# Mutating a minibinder against acylphosphatase

The target is acylphosphatase: MFDFLSKKDRTPPALPQGTERRRYIITGQVQGVGFRYRARYAAQTLDLTGWVQNEDDGSVTLEVQGDPDKFISLFAMIQKSDYIQITGIRSKNIPPDPWERGFSVKGY

The starting minibinder: NKEKVELVDNLKKDVIKKVKSSKDKENKKEKSALVKELYKLFKELKKLVKKGADLETIAKILQKIMKVVKKLPNKEVRENIIIKLQNAKKRLKK

Predicted structure:
């Protein structure tokens, strides 16, 4: 069992070398078509952490962390759906979160 | 068919525009070489689609295009283009 947050243990767990974190803003036919659940499945399959959220303007925000070579595979898995149509995507590298575990679908 | 040829033309325009307008500190000679290779591959893709080439052949040329795009230094431009190529591969299979 992992011992959390003892006074002596203030160092975050080491992330694998080459770990990147990226925030995507994704536009198109991406809400109400299973995007978030496909993103979670793909992230879990690829051993990526992060989260995905629908936005009020119809876009989807996706943060993903892990091996950057897997991020393109994530989108390939998501795009297997005939109902999902990505028409625009913007991205930005952001600082990794060494405490993050798993991949969350944020509901609203 | 005619719709698939139009898809390839639009894809080519979008991809080459994004590569040329990229504000990266990449070598001008390397960028020009990548643009030339992309133009050649899209020309071949359009020819194959016009002929009604099988899905395996079309997938192989798209894979070659993806390999060239992966050489681009700008991560956002590279990812944006590859995601569009994945979408095109899906649409050309139908």
């Amino acid at each position: 069992m992992f011992d959390f947050l003892s006074k002596k243990d203030r160092t975050p767990p080491a992330l694998p070398q080459g770990t990147e974190r990226r925030r995507y803003i994704i536009t198109g036919q991406v809400q109400g078509v299973g995007f978030r659940y496909r993103a979670r499945y793909a992230a879990q399959t690829l051993d990526l952490t992060g989260w995905v959220q629908n936005e009020d303007d119809g876009s989807v925000t996706l943060e993903v962390q892990g091996d950057p070579d897997k991020f393109i595979s994530l989108f390939a898995m998501i795009q297997k759906s005939d109902y999902i149509q990505i028409t625009g995507i913007r991205s930005k590298n952001i600082p990794p979160d060494p405490w993050e575990r798993g991949f969350s679908v944020k509901g609203y | 068919n005619k719709e698939k040829v139009e898809l390839v033309d639009n894809l080519k325009k979008d991809v080459i525009k994004k590569v040329k307008s990229s504000k990266d500190k990449e070598n001008k000679k390397e960028k020009s070489a990548l643009v030339k290779e992309l133009y050649k591959l899209f020309k071949e893709l359009k020819k194959l689609v016009k002929k009604g080439a099988d899905l395996e052949t079309i997938a192989k040329i798209l894979q070659k295009i993806m390999k060239v795009v992966k050489k681009l230094p700008n991560k956002e431009v590279r990812e944006n283009i590859i995601i569009k190529l994945q979408n095109a591969k899906k649409r050309l299979k139908k």

Nothing here comes from a binding experiment; every structure and every effect is a prediction.

1. The first variant, E76P, replaces a glutamate in the binder's helix 4 that only grazes target S91. It ranks higher than the starting design and becomes the baseline. The proline rests against target R22, while binder N80 trades a hydrogen bond to the target's I89 backbone for one to S91, and binder E79 shifts its packing from target R22 to F71. The compact ring may help this end of the helix settle against the target.

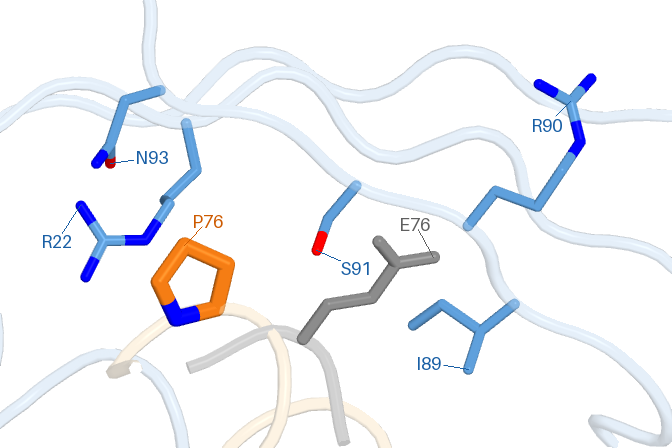
E76P with target R22, I89, R90, S91 and N93; close-ups show the old side chain in gray, the new one in orange and target residues in blue. Dashes in these pictures mark polar contacts in a single prediction; only those that persist from model to model count as bonds in the text.

2. N80D puts a charge on the helix 4 residue that lies against target I89 and hydrogen-bonds to S91. Predicted affinity falls sharply, and the binder no longer has a reliable placement. Aspartate is about the size of asparagine, so the likely problem is partly burying a charge or losing the amide's hydrogen-bond donor.

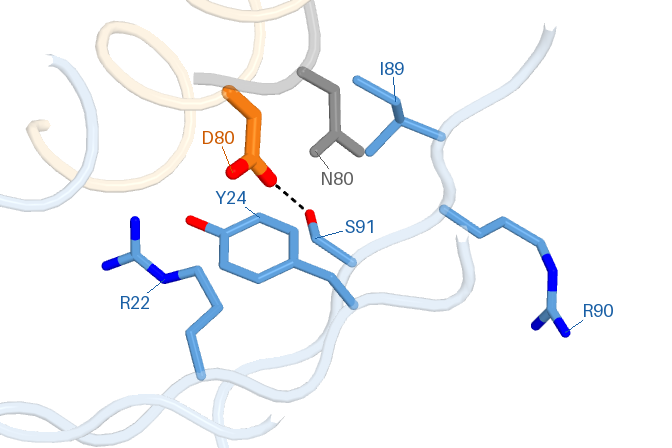
N80D beside target R22, Y24, I89, R90 and S91.

3. S21E changes a serine in binder helix 1 that makes no consistent contact with the target. Predicted binding is essentially unchanged, and the baseline stays. The glutamate finds no partner either, which probably explains why its charge matters so little.

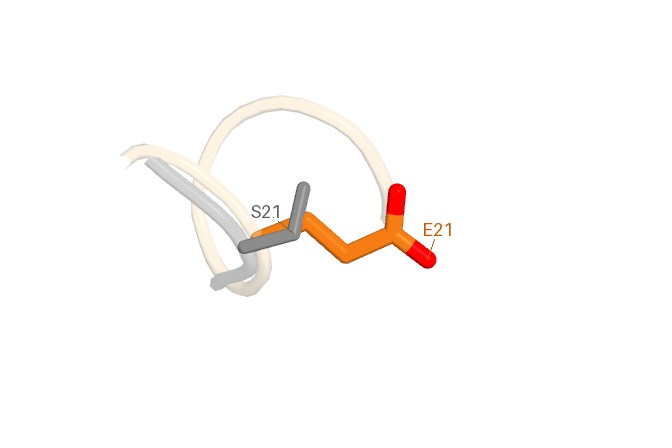
S21E, with no target residue near enough to draw.

4. E79D+N80S+I82T alters helix 4 in three places. Binder E79 forms a salt bridge with target R22, hydrogen-bonds to Y24 and leans on F71 and I72; binder N80 meets target I89 and S91; binder I82 touches target I72. The variant ranks far lower, with no dependable binding geometry. Shorter side chains may leave both polar and hydrophobic partners out of reach, though this variant cannot separate the three effects.

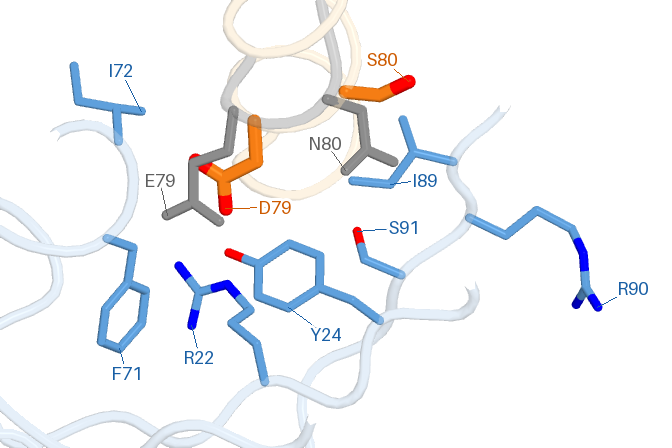
E79D and N80S, overlaid on the baseline's pose, with target R22, Y24, F71, I72, I89 and S91.

5. P76E+E79Q+N80P removes the binder proline that touches target R22, neutralizes the glutamate paired with that arginine, and puts proline in place of the asparagine facing target I89 and S91. Together they are predicted to destabilize the complex severely, and no clear arrangement emerges. Undoing the first gain, losing the salt bridge and placing a proline further into the helix could all contribute.

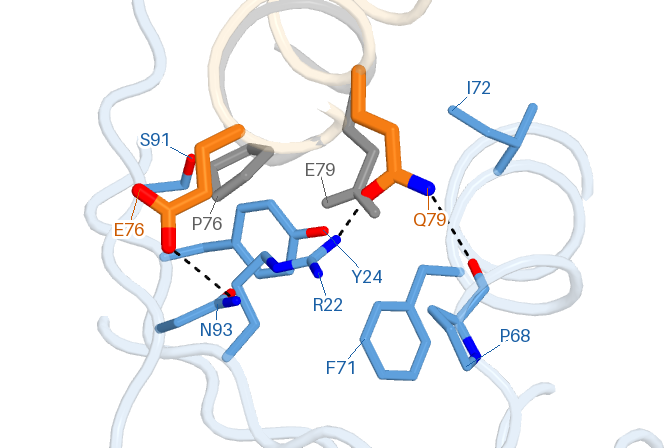
E79Q and P76E among target R22, Y24, P68, F71, I72, S91 and N93.

6. E79D, now alone, shortens the binder glutamate that reaches target R22, Y24, F71 and I72 by one methylene group. Predicted binding is greatly reduced, leaving the binder's position uncertain. Negative charge is evidently not enough: the side chain probably needs glutamate's length to reach the arginine while its stem lies against hydrophobic neighbors. This mutation alone could account for the result of variant 4.

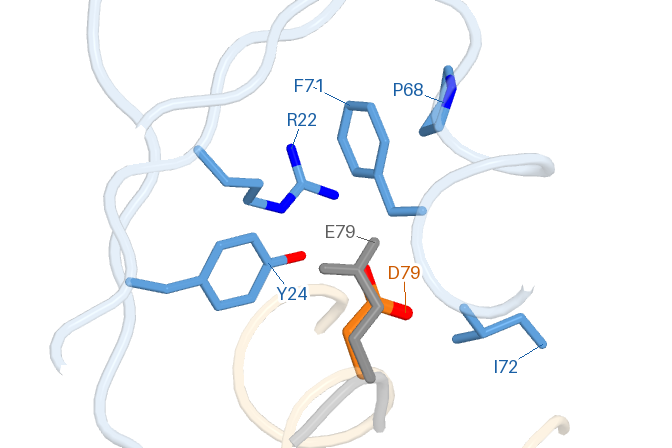
E79D, overlaid on the baseline's pose, with target R22, Y24, P68, F71 and I72.

7. I83P replaces a helix 4 isoleucine that nestles among target F75, I86 and I89 and hydrogen-bonds through its backbone to target Q79. The variant ranks far below the baseline and yields no trustworthy complex. Proline offers less hydrophobic surface and lacks the backbone NH that a helix relies on, so lost packing and a distorted helix are both plausible causes.

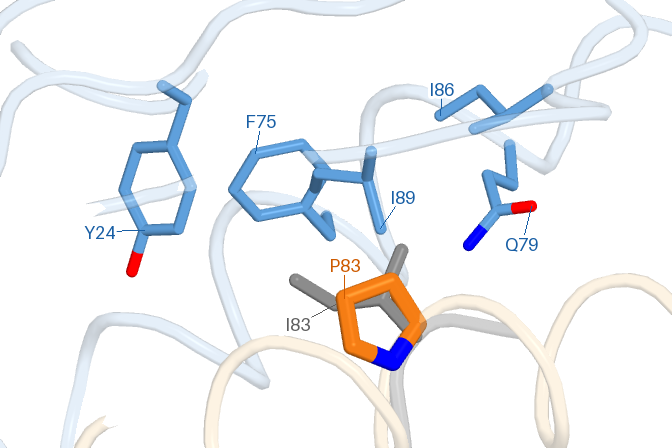
I83P, overlaid on the baseline's pose, with target Y24, F75, Q79, I86 and I89.

8. N87S trims a helix 4 asparagine that hydrogen-bonds to the backbone of target I86. The mutation is predicted to strengthen binding and joins the baseline. Serine keeps the hydrogen bond, and binder R91 now settles against target Q85. A smaller side chain may let the helix sit closer to this target strand while still satisfying its backbone.

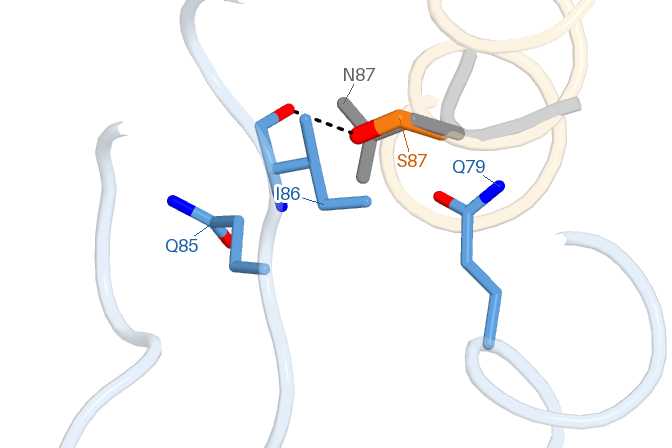
N87S next to target Q79, Q85 and I86.

9. E79R reverses the charge of the binder glutamate that pairs with target R22 and contacts Y24, F71 and I72. Predicted affinity falls steeply, and the model is too uncertain to assign new contacts. The likely reason is that a bulky positive group now faces the target's arginine, turning attraction into repulsion.

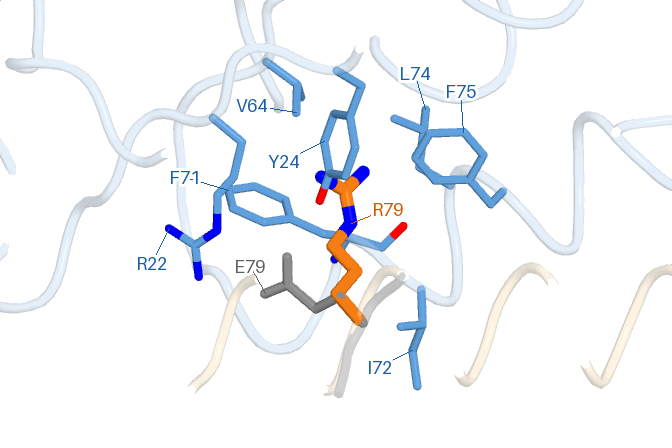
E79R, overlaid on the baseline's pose, with target R22, Y24, F71, I72 and F75.

10. I82V+I83S+Q86I reworks the middle of helix 4. Binder I82 touches target I72, binder I83 sits against target F75 and I89, and binder Q86 lies on target A76 while hydrogen-bonding to Q79 and the I72 backbone. The combination is predicted to weaken binding greatly, with no convincing docked position. Putting serine on a hydrophobic patch is a natural suspect, but valine is also smaller than the residue it replaces, and isoleucine cannot make glutamine's side-chain hydrogen bonds.

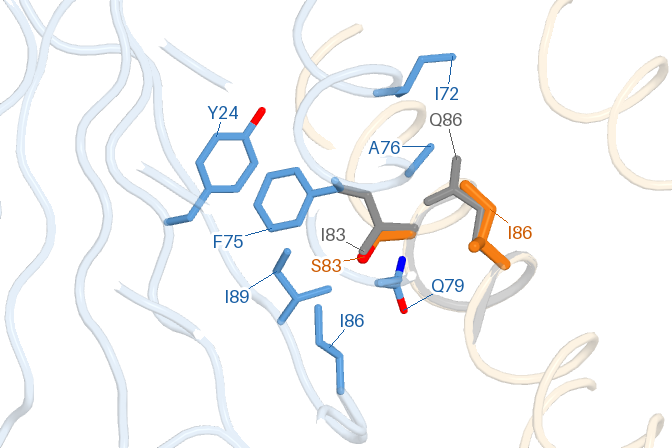
Q86I and I83S, overlaid on the baseline's pose, with target I72, F75, A76, Q79 and I89.

11. D24G+K84L+K94Q changes two binder loop residues, D24 and K94, that have no lasting target contact, along with K84 in helix 4, which lies against target I89. Predicted affinity rises, and all three mutations enter the baseline. The leucine covers target G88 and I89, and the glutamine brushes target D82 and Q85. Binder K18 gains a hydrogen bond to the target's I89 backbone, and binder I83 reaches target I72. In exchange, hydrogen bonds from binder I83 to target Q79 and from binder Q86 to target I72 disappear, and binder K75 comes close to the like charge of target R22. Leucine's hydrophobic fit on the strand is a plausible source of the gain, but it is not tested alone.

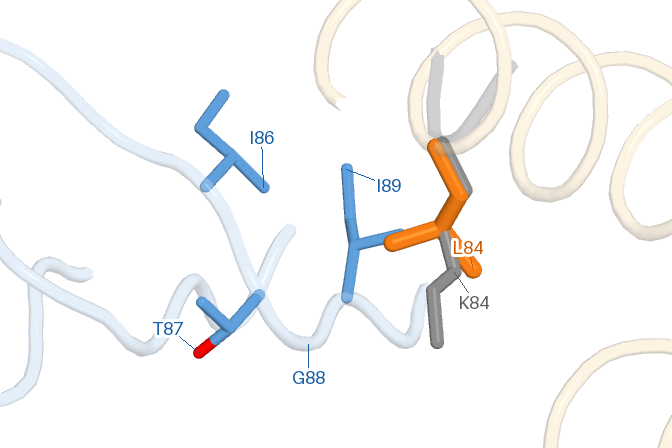
K84L against target I86, T87, G88 and I89.

12. K70Q removes a positive charge from binder helix 3, at a position with no regular partner on the target. The variant ranks about level with the baseline and is not kept. Glutamine also stays out of the interface, suggesting that this charge contributes little.

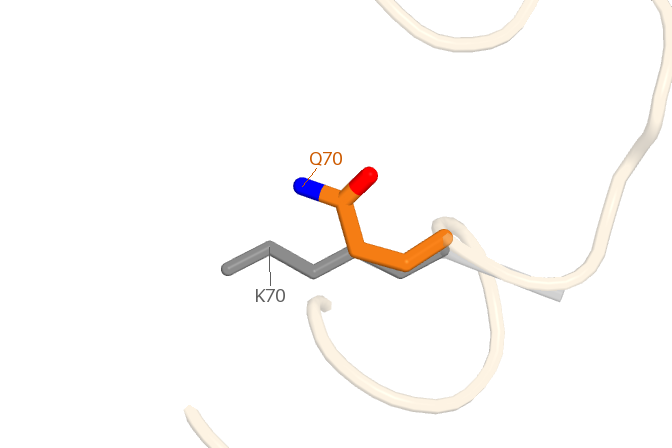
K70Q, with no target residue within drawing distance.

13. E26N swaps an acid for an amide in a binder loop, where the glutamate has no persistent contact with the target. Predicted affinity holds roughly steady, so the baseline keeps E26. The asparagine gains no lasting contact, and the position is probably too remote to matter.

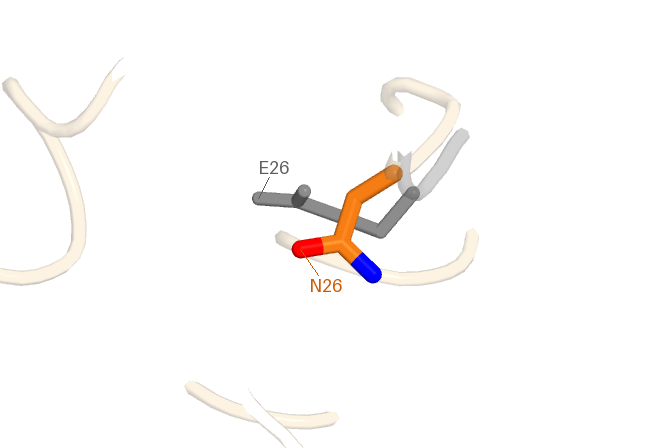
E26N, with no target residue close enough to appear.

14. E79K puts lysine in place of the binder glutamate, which in the current baseline pairs with target R22 and rests on I72. This is predicted to destabilize the complex substantially. Lysine still touches target I72 and finds a hydrogen bond to the P68 backbone, but its positive charge sits near R22. Binder K75 also loses its salt bridge to target E20, and binder Q86 its hydrogen bond to target Q79. Taken with E79D and E79R, this suggests that the position needs both negative charge and sufficient reach.

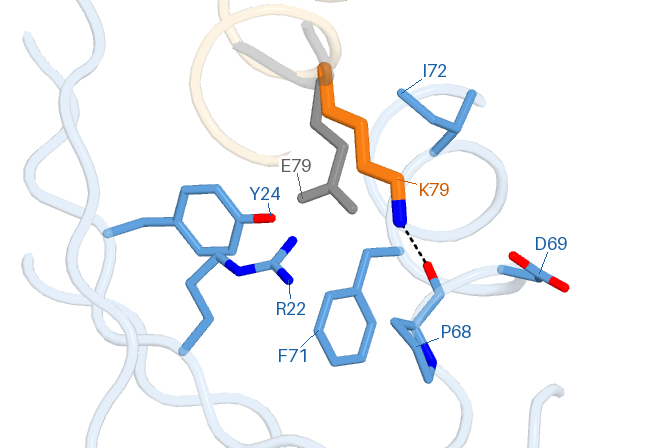
E79K among target R22, Y24, P68, D69, F71 and I72.

15. D14L+R91Q+Q94R works around the rim of the interface. Binder D14, in helix 1, skims target T87; binder R91, in helix 4, leans on target Q85; and the binder's terminal Q94 lightly touches target D82 and Q85. Predicted binding is reduced, and the baseline stands. The leucine makes only glancing contact with target T87 and G88, the glutamine still meets target Q85, and the arginine finds no stable partner. Binder L84 even adds contact with target T87, so the contacts do not clearly explain the drop.

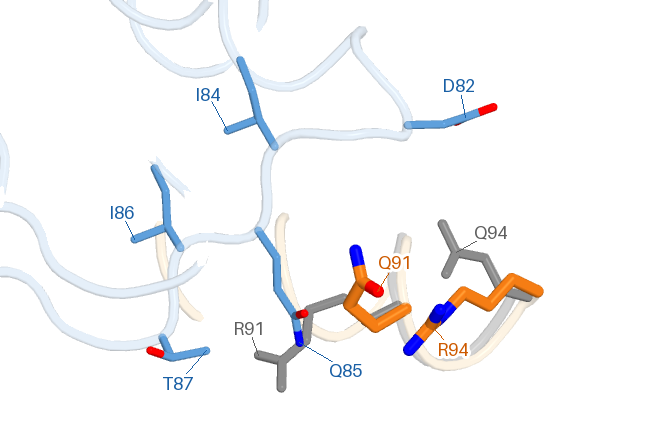
R91Q and Q94R near target D82, I84, Q85, I86 and T87.

16. K18N+K75R+Q86H changes three interface residues. Binder K18, in helix 1, hydrogen-bonds to the target's I89 backbone. In helix 4, binder K75 pairs with target E20 close to R22, and binder Q86 contacts target A76 and Q79. Predicted binding is about the same, and the mutations are not carried forward. Asparagine preserves the backbone bond. Arginine, still near target R22, moves its salt bridge to D69, lies against P68 and bonds to its backbone, while histidine only grazes target Q79. Binder L84 gains contact with target T87, but binder S87 loses its packing against target I86, and binder K90 its hydrogen bond to target I84. The gains and losses may simply cancel.

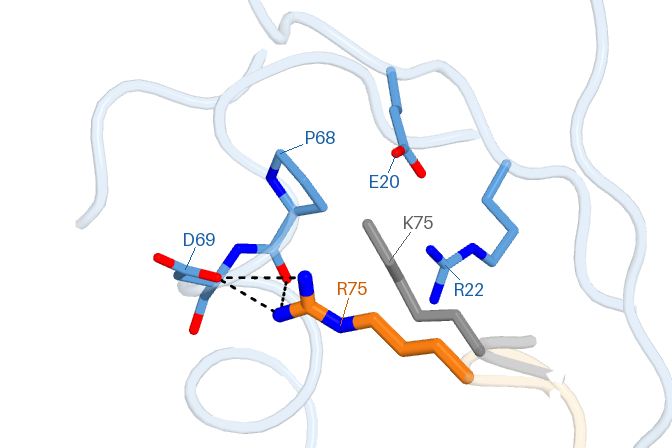
K75R with target E20, R22, P68 and D69.

The best design overall is variant 11, which carries D24G+E76P+K84L+N87S+K94Q. It ranks far higher than the starting design, and its interface is predicted with confidence.

Its sequence: NKEKVELVDNLKKDVIKKVKSSKGKENKKEKSALVKELYKLFKELKKLVKKGADLETIAKILQKIMKVVKKLPNKPVRENIIILLQSAKKRLKQ

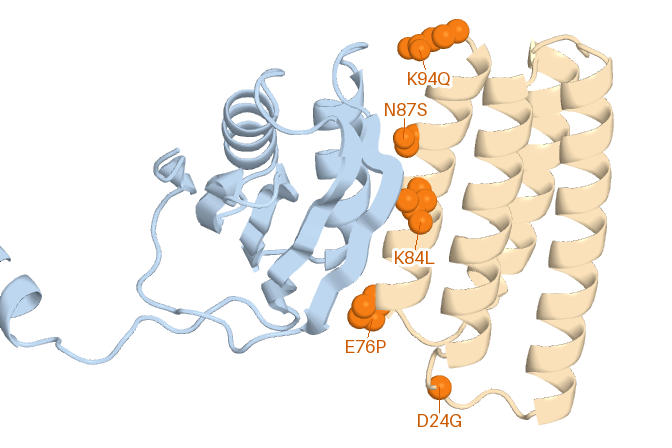
The whole final complex, with the target in pale blue, the binder in pale orange and side chains that differ from the start as orange spheres.

What the predictions favor against this target is one main binder helix, helix 4, lying against a target helix and the neighboring strands. At one end, they favor a proline at binder position 76 against target R22 and a glutamate at 79 to pair with that arginine. Binder position 80 prefers asparagine to aspartate beside target I89 and S91.

In the middle, the favored side chains are hydrophobic: binder I82, I83 and L84 together cover target I72, F75, G88 and I89. Further along, hydrogen bonding takes over. Binder Q86 bonds to target Q79, a small serine at binder position 87 bonds to the target's I86 backbone, and binder K90 reaches the backbone of target Q79, S81 and I84, although that lysine is never varied.

The predictions argue against shortening binder E79 or reversing its charge, putting an acid at position 80, or placing proline at 83. Combinations that shrink the hydrophobic core also rank far lower. Mutations at binder positions 21, 26 and 70, away from the interface, leave predicted binding about where it was.